The target is the tRNA-binding domain of methionine--tRNA ligase from Haloquadratum walsbyi.

Target sequence: EFEELDLRVAEIIETEPIEDADKLARIVVDLGIEQRQLVAGIRQLHDLDDLIGETVVIVANLEKAEIFGVESNGMLLAAGADADLLTTREDADPGTSIQ

Starting minibinder sequence: GPEEEEREFARLKRRIERIADEVVAGGTPDDDDVIDAAIDMIEYANNVRSPRLHRSAVKIVHSFVGFLSVYLNPDSTRAELVEARRRAIAAINQ

Structure prediction before any mutation:
């Protein structure tokens, strides 16, 4: 029925605007052993000078969705400095689970 | 403490309930507000100390993210939105 939320550190490797959804973006993140596409709110990304290479925290175990024709497998929670605040270690490697 | 945790949970539940009700009534709440409501409940679940409130929040997150996905899919039908709301409200009331 429900599972504990699986929060993971990841690194943005690709970003693209979503046509017809000006508040959302498609991102691809590196989780170490896999890469994932997800749809993310631009507000969570706004403070970054350059999105590629930035650290994010995602929820990795939510139901997959299709949003404006884009498959989303996870949910972005935080990016950059906000992601750093959620981790228990600075410079955590992609794929690190947050407890 | 525990009193603040209950108040915050109640606030977050009311926010989610209002969004779901607005969508089913034909409204179009701001995508940022809908996404933020989900994020805030996820962060609450991650930080709350009460095991009972933690379990409740996790259940709501799964149901509401399901609702969000239906809402943000332009191909979704009204029947799908109504059912997704029903599931989210059921999770809130447990």
């Amino acid at each position: 029925e429900f599972e504990e939320l699986d929060l993971r550190v990841a690194e943005i490797i690709e970003t693209e605007p979503i046509e017809d959804a000006d508040k959302l973006a498609r991102i691809v993140v590196d989780l170490g052993i896999e890469q994932r596409q997800l749809v993310a709110g631009i507000r969570q990304l706004h403070d970054l000078d350059d999105l590629i290479g930035e650290t994010v925290v995602i929820v990795a175990n939510l139901e997959k969705a299709e949003i404006f024709g884009v498959e989303s497998n996870g949910m972005l929670l935080a990016a950059g400095a906000d992601a750093d605040l959620l981790t228990t270690r600075e410079d955590a490697d992609p794929g690190t689970s947050i407890q | 403490g525990p009193e603040e945790e209950e108040r915050e949970f109640a606030r977050l539940k009311r926010r989610i309930e209002r969004i779901a009700d607005e969508v089913v009534a034909g409204g179009t709440p701001d995508d940022d507000d809908v996404i933020d409501a989900a994020i805030d409940m996820i962060e609450y679940a991650n930080n709350v100390r009460s095991p009972r409130l933690h379990r409740s929040a996790v259940k709501i997150v799964h149901s509401f993210v399901g609702f969000l996905s239906v809402y943000l899919n332009p191909d979704s039908t009204r029947a799908e939105l109504v059912e997704a709301r029903r599931r989210a409200i059921a999770a809130i009331n447990q």

All structures and binding effects described here are computed predictions, not measurements.

Problem: In the starting binder, Val58 rests against target Phe2 and Leu5, and loop residue Pro74 against target Phe68. Is the V58L/P74I mutant better, worse or tied?

Solution: Far worse, by prediction. No reliable binding arrangement emerges, so contacts cannot show which replacement is responsible. The start remains the working design.

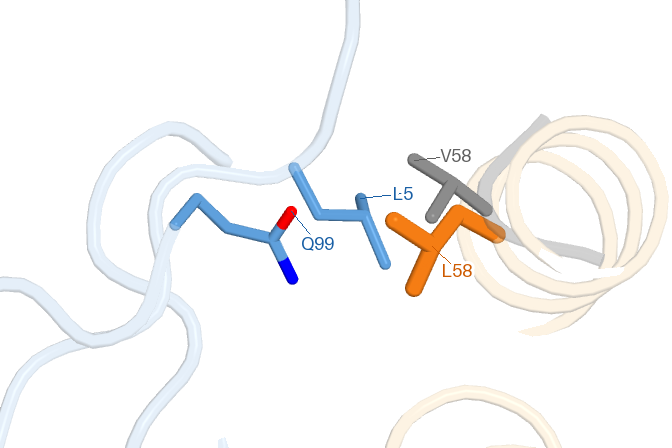
V58L near target Leu5 and Gln99, with the earlier binder overlaid on the mutant's pose (old side chain gray, new one orange, target residues blue). Here and below, any dashes link polar atoms that lie close in one sampled model; the text follows the consensus of the predictions, so the two can differ.

Problem: Binder Asp32, in helix 2, forms salt bridges with target Lys23 and Arg43, while Leu72, in helix 3, touches target Ile67. If D32L and L72Y were the only differences, would binding stay the same?

Solution: No, it is predicted to increase. Leu32 lies against target Lys23, Gly41 and Arg43, and Tyr72 reaches both Ile67 and Phe68 of the target. Binder Asp31 also meets target Leu24 and Phe68, while binder Pro74 leaves Phe68. Leucine may suit the hydrocarbon stems of lysine and arginine, and tyrosine may cover more nonpolar surface, but their effects cannot be separated. Both enter the working design.

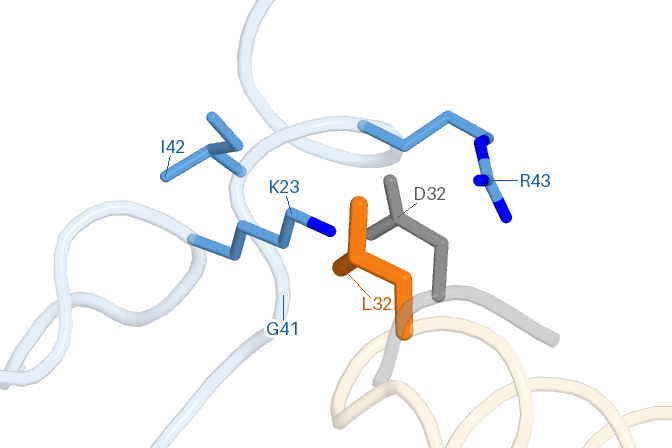
D32L with target Lys23, Gly41, Ile42 and Arg43.

Problem: Binder Ile42, in helix 2, sits against target Leu5, Val59 and Leu77. Binder His62, in helix 3, touches target Phe2 and Leu5 and hydrogen-bonds to the Glu3 backbone. Do I42F and H62Y reduce affinity?

Solution: Yes, predicted affinity falls sharply, and the mutant cannot be placed with confidence. The larger rings may crowd the area around target Leu5. Neither is kept.

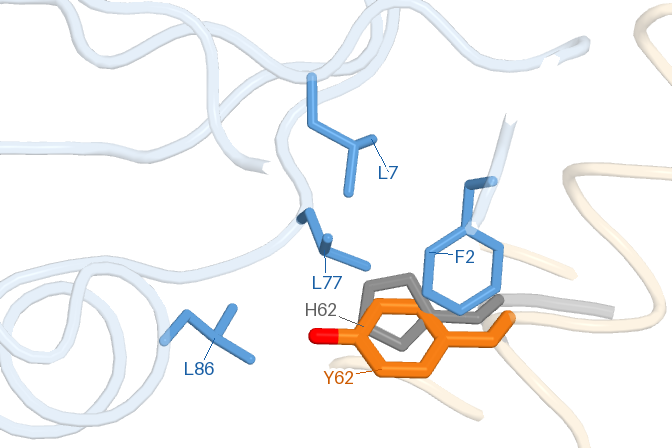
H62Y in overlay, with target Phe2, Leu7, Leu77 and Leu86.

Problem: In binder helix 2, Asp31 touches target Leu24 and Phe68, and Ile42 covers target Leu5, Val59 and Leu77. Is D31E with I42A an upgrade?

Solution: No, a slight predicted downgrade, so the working design stands. Glu31 adds target Ala21 to its contacts, but Ala42 only grazes target Leu5, Met75 and Leu77. Lost hydrophobic packing plausibly outweighs the gain.

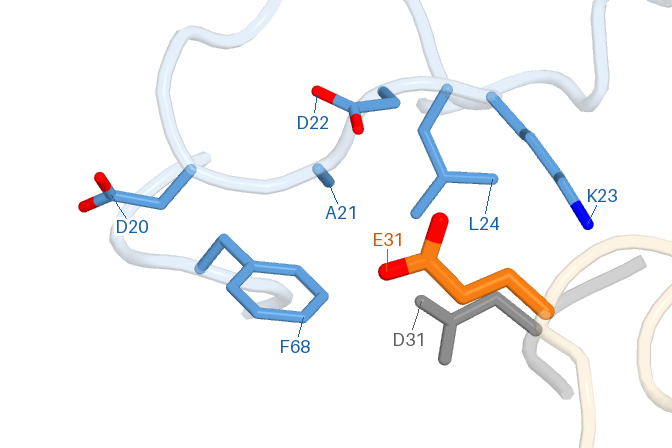
D31E with target residues including Ala21, Leu24 and Phe68.

Problem: Binder Ser69, in helix 3, hydrogen-bonds to target Glu63 and touches Ala65, while binder Asp31 meets target Leu24 and Phe68. D31Y with S69F: good idea or bad for binding?

Solution: Bad idea; computed binding drops steeply, with no dependable pose. One or both aromatic rings may be too bulky for their sites, and both are set aside.

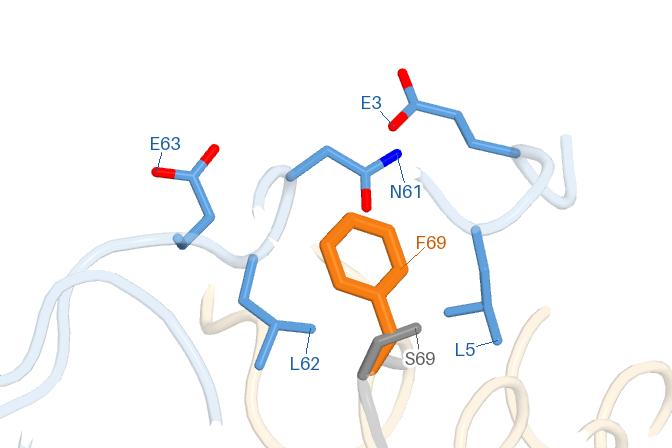
S69F in overlay, with target Glu3, Leu5, Asn61, Leu62 and Glu63.

Problem: In binder helix 2, Ala38 contacts target Met75, and Asn46 brushes target Leu7 and Leu77. Which tag fits A38F with N46I: better, worse or tie?

Solution: A predicted tie, and neither is adopted. Phe38 still meets target Met75, and Ile46 settles against target Leu7. Other contacts come and go, with binder Ile39 losing target Met75, so gains and losses may cancel.

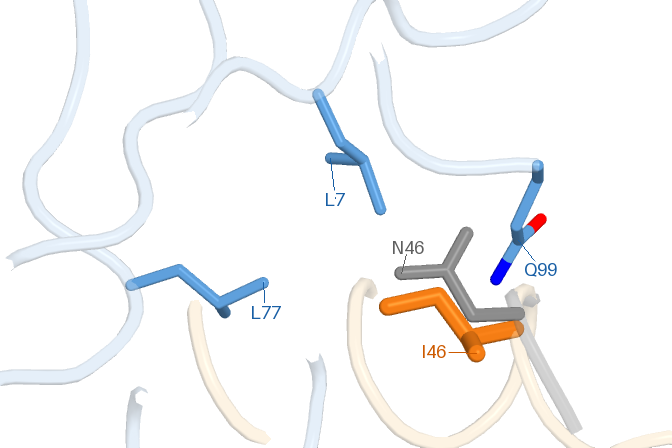
N46I with target Leu7, Leu77 and Gln99.

Problem: Binder Asp36, in helix 2, forms a salt bridge with target Arg43, and Ser63, in helix 3, skims target Phe2. With only D36A and S63A changed, would binding stay the same?

Solution: Yes, about the same in the model. Ala63 still skims Phe2, and Ala36 hardly reaches target Leu86. The salt bridge disappears, as does that of binder Asp30 with target Lys23, while binder Leu32 and Ile35 gain contact with target Leu86. Perhaps the charge pairs contribute little, or the new packing compensates. The working design is unchanged.

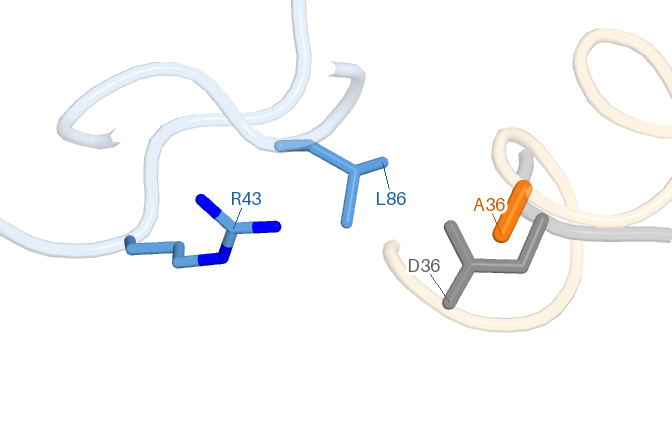
D36A with target Arg43 and Leu86.

Problem: Binder Ile35, in helix 2, lightly touches target Leu24, Ala40, Gly41 and Gln44. Binder Ser69 hydrogen-bonds to target Glu63 and meets Ala65. Do I35F and S69V reduce affinity?

Solution: No, predicted affinity seems to rise slightly. Phe35 presses against target strand residues Leu24, Val39 and Ala40, while Val69 contacts target Glu63 and Ala65 without the hydrogen bond. The ring may fill nonpolar space that isoleucine leaves open, though valine could also contribute. Both join the working design.

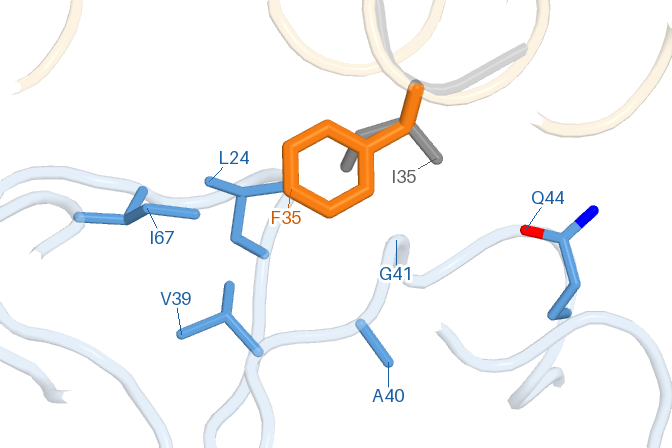
I35F with target Leu24, Val39, Ala40, Gly41, Gln44 and Ile67.

Problem: In binder helix 3, Lys59 leans on target Phe2, and Val69 on target Glu63 and Ala65. Is K59V with V69N an upgrade?

Solution: No, more of a predicted sidegrade, and it is not carried forward. Val59 retains target Phe2, while Asn69 retains target Ala65 and hydrogen-bonds to the Lys64 backbone. Binder position 69 appears to accept compact side chains, polar or not.

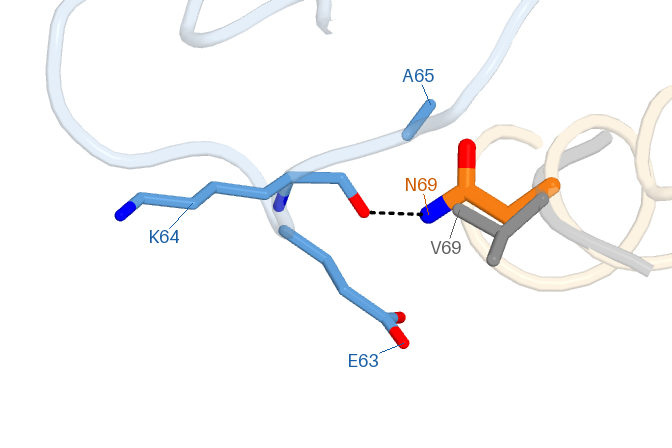
V69N with target Glu63, Lys64 and Ala65.

Problem: In binder helix 3, His54 touches and hydrogen-bonds to target Glu4, and Tyr72 covers target Ile67 and Phe68. H54Q with Y72N: good idea or bad?

Solution: Bad idea; modelled binding is much weaker, and no trustworthy pose remains. Losing rings at two widely spaced contact points may unseat the helix, although either replacement could dominate. Neither is retained.

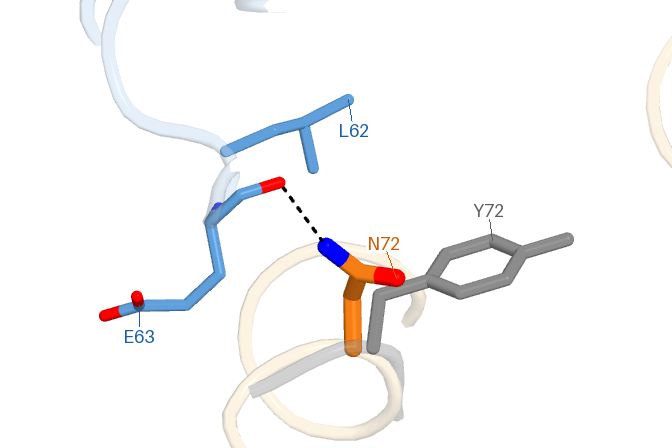
Y72N in overlay, with target Leu62 and Glu63.

Problem: Binder Ile39, in helix 2, contacts target Gln44, Met75 and Leu77, while binder loop residue Asn73 just reaches target Glu66. Is I39M with N73H better, worse or tied?

Solution: Far worse, as computed, so the working design stays. The mutant's placement is too uncertain for contacts to explain the drop. Possibly flexible methionine fits this surface less well than branched isoleucine.

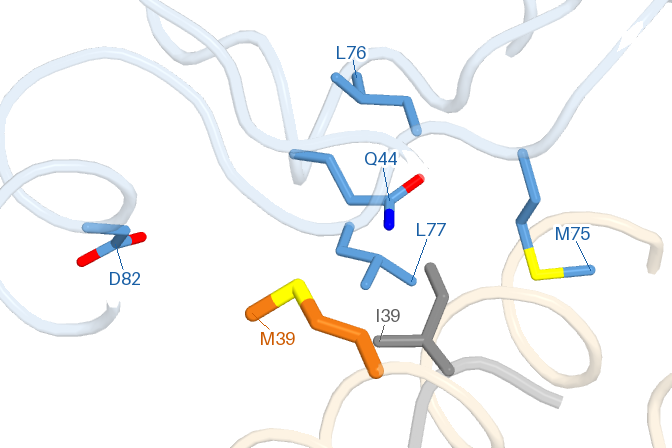
I39M with target Gln44, Met75, Leu76, Leu77 and Asp82.

Problem: In binder helix 2, Asp36 lies against target Arg43 in a salt bridge, and Glu43 grazes target Leu77. If D36M and E43L were the only differences, would binding stay the same?

Solution: No, it is expected to increase slightly, and both pass into the working design. Met36 has no consistent target partner, and Leu43 only brushes target Leu77 and Leu86. These contacts do not explain the gain, though removing negative charge near nonpolar surface might help.

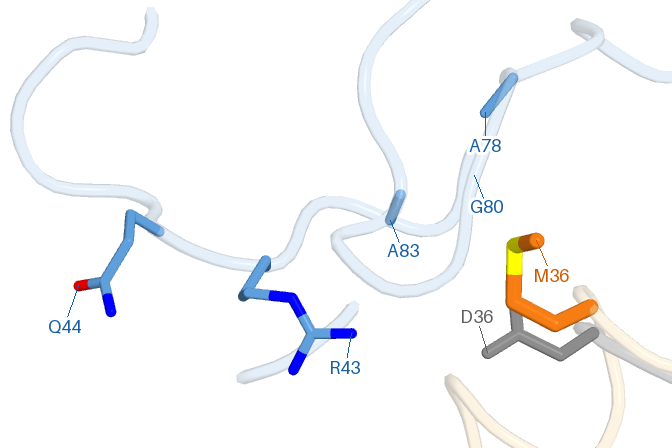
D36M with target Arg43, Gln44, Ala78, Gly80 and Ala83.

Problem: Binder Phe35 nestles against target Leu24, Val39, Ala40 and Ile67, and binder Tyr72 against target Ile67 and Phe68. Do F35Y and Y72L reduce affinity?

Solution: Yes, predicted affinity decreases greatly. Tyr35 meets target Ala40 and Gly41 and hydrogen-bonds to the Leu76 backbone, but leaves Leu24, Val39 and Ile67. Leu72 keeps only target Ile67, and binder Asp31 loses target Leu24 and Phe68. The new hydrogen bond probably cannot repay the lost packing. Both replacements are dropped.

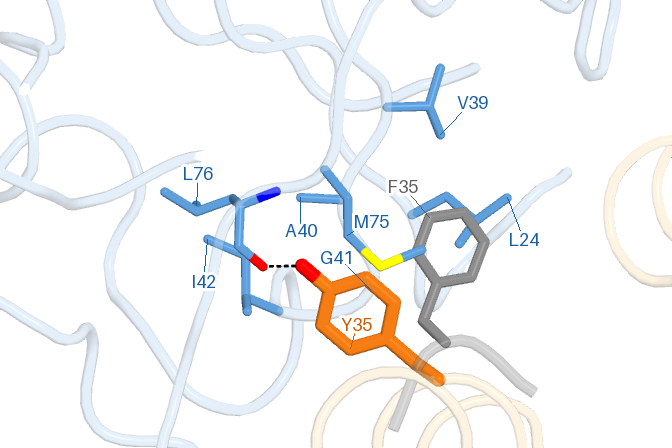
F35Y with target residues including Leu24, Val39, Ala40, Gly41 and Leu76.

Problem: Binder Leu32 rests on target Lys23, Gly41 and Arg43, and binder His54 hydrogen-bonds to target Glu4. Is L32E with H54L an upgrade?

Solution: No, a large predicted downgrade, which is not kept. The binder sits differently: Glu32 touches target Phe68 and hydrogen-bonds to its backbone, while Leu54 skims target Leu86. This suggests that one or both old residues help set the orientation.

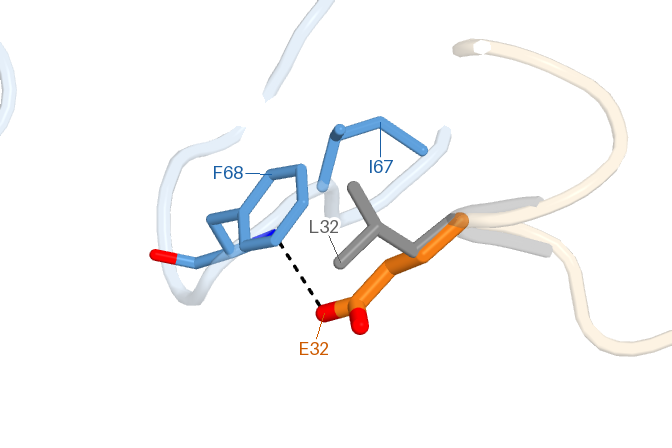
L32E in overlay, with target Ile67 and Phe68.

Problem: Binder Phe35 contacts target Leu24, Val39, Ala40 and Ile67, and binder Lys59 contacts target Phe2. F35V with K59I: good idea or bad?

Solution: Bad idea; computed binding falls a long way, with no convincing pose. Since the mutant carrying K59V ties, the likelier cause is that Val35 is too short to stand in for the ring, though this is not isolated. The working design holds.

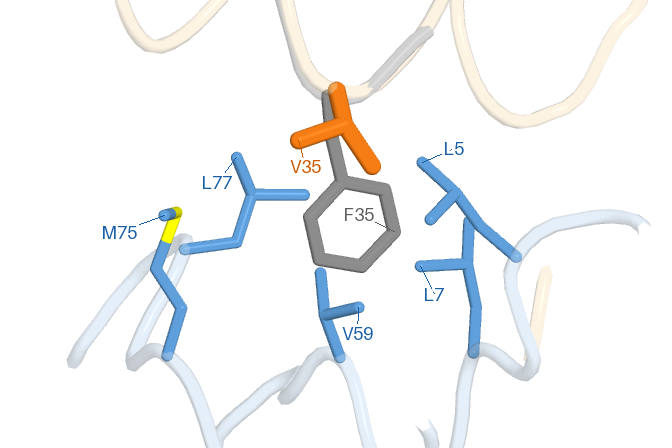
F35V in overlay, with target Leu5, Leu7, Val59, Met75 and Leu77.

Problem: Binder Met36 lacks a lasting target contact, and binder Val69 touches target Glu63 and Ala65. Which tag fits M36L with V69W: better, worse or tie?

Solution: Worse, by prediction, so neither is adopted. Leu36 reaches target Ala83, and Trp69 spreads over target Glu63, Ala65, Ile67 and Met75, hydrogen-bonding to the Glu63 backbone. Binder Asp31 loses target Phe68. The added contacts do not account for the decline, but tryptophan's bulk may disturb the neighbouring fit.

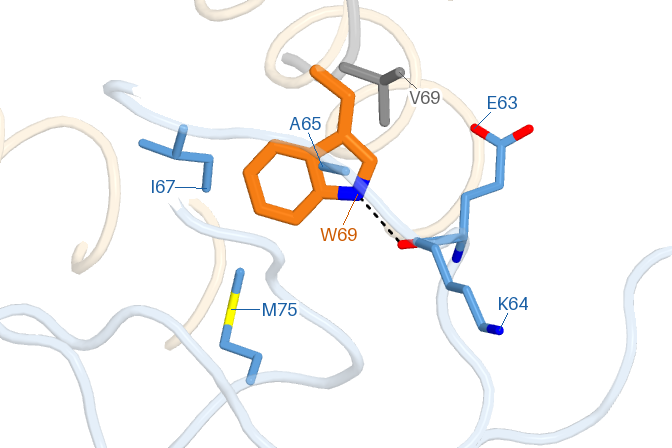
V69W with target Glu63, Lys64, Ala65, Ile67 and Met75.

The best design of the series carries D32L, I35F, D36M, E43L, S69V and L72Y. It is predicted to bind far better than the start, through a confidently modelled interface.

Final sequence: GPEEEEREFARLKRRIERIADEVVAGGTPDDLDVFMAAIDMILYANNVRSPRLHRSAVKIVHSFVGFLVVYYNPDSTRAELVEARRRAIAAINQ

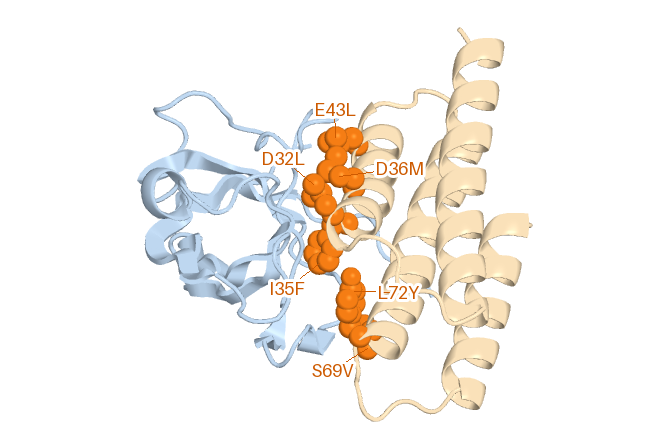
The final complex, with the target pale blue, the binder pale orange and side chains that differ from the start as orange spheres.

The predictions favor well-fitted nonpolar packing from two binder helices, although paired replacements make each single-position preference an inference. On helix 2, they favor leucine at 32 against target Lys23 and Arg43, phenylalanine at 35 against target Leu24, Val39, Ala40 and Ile67, and isoleucines at 39 and 42 over target Leu5, Val59, Met75 and Leu77. Nonpolar residues at binder 36 and 43 together have a slight edge over acidic ones.

On helix 3, they favor keeping His54 at target Glu4, Val58 and His62 around target Leu5, a compact residue at 69 beside target Ala65, and tyrosine at 72 across target Ile67 and Phe68. They disfavor mutants that enlarge binder positions 42, 58 or 62, put an aromatic ring at 69, replace Ile39 or His54, place an acid at 32, remove the ring at 72, or exchange Phe35 for valine or tyrosine.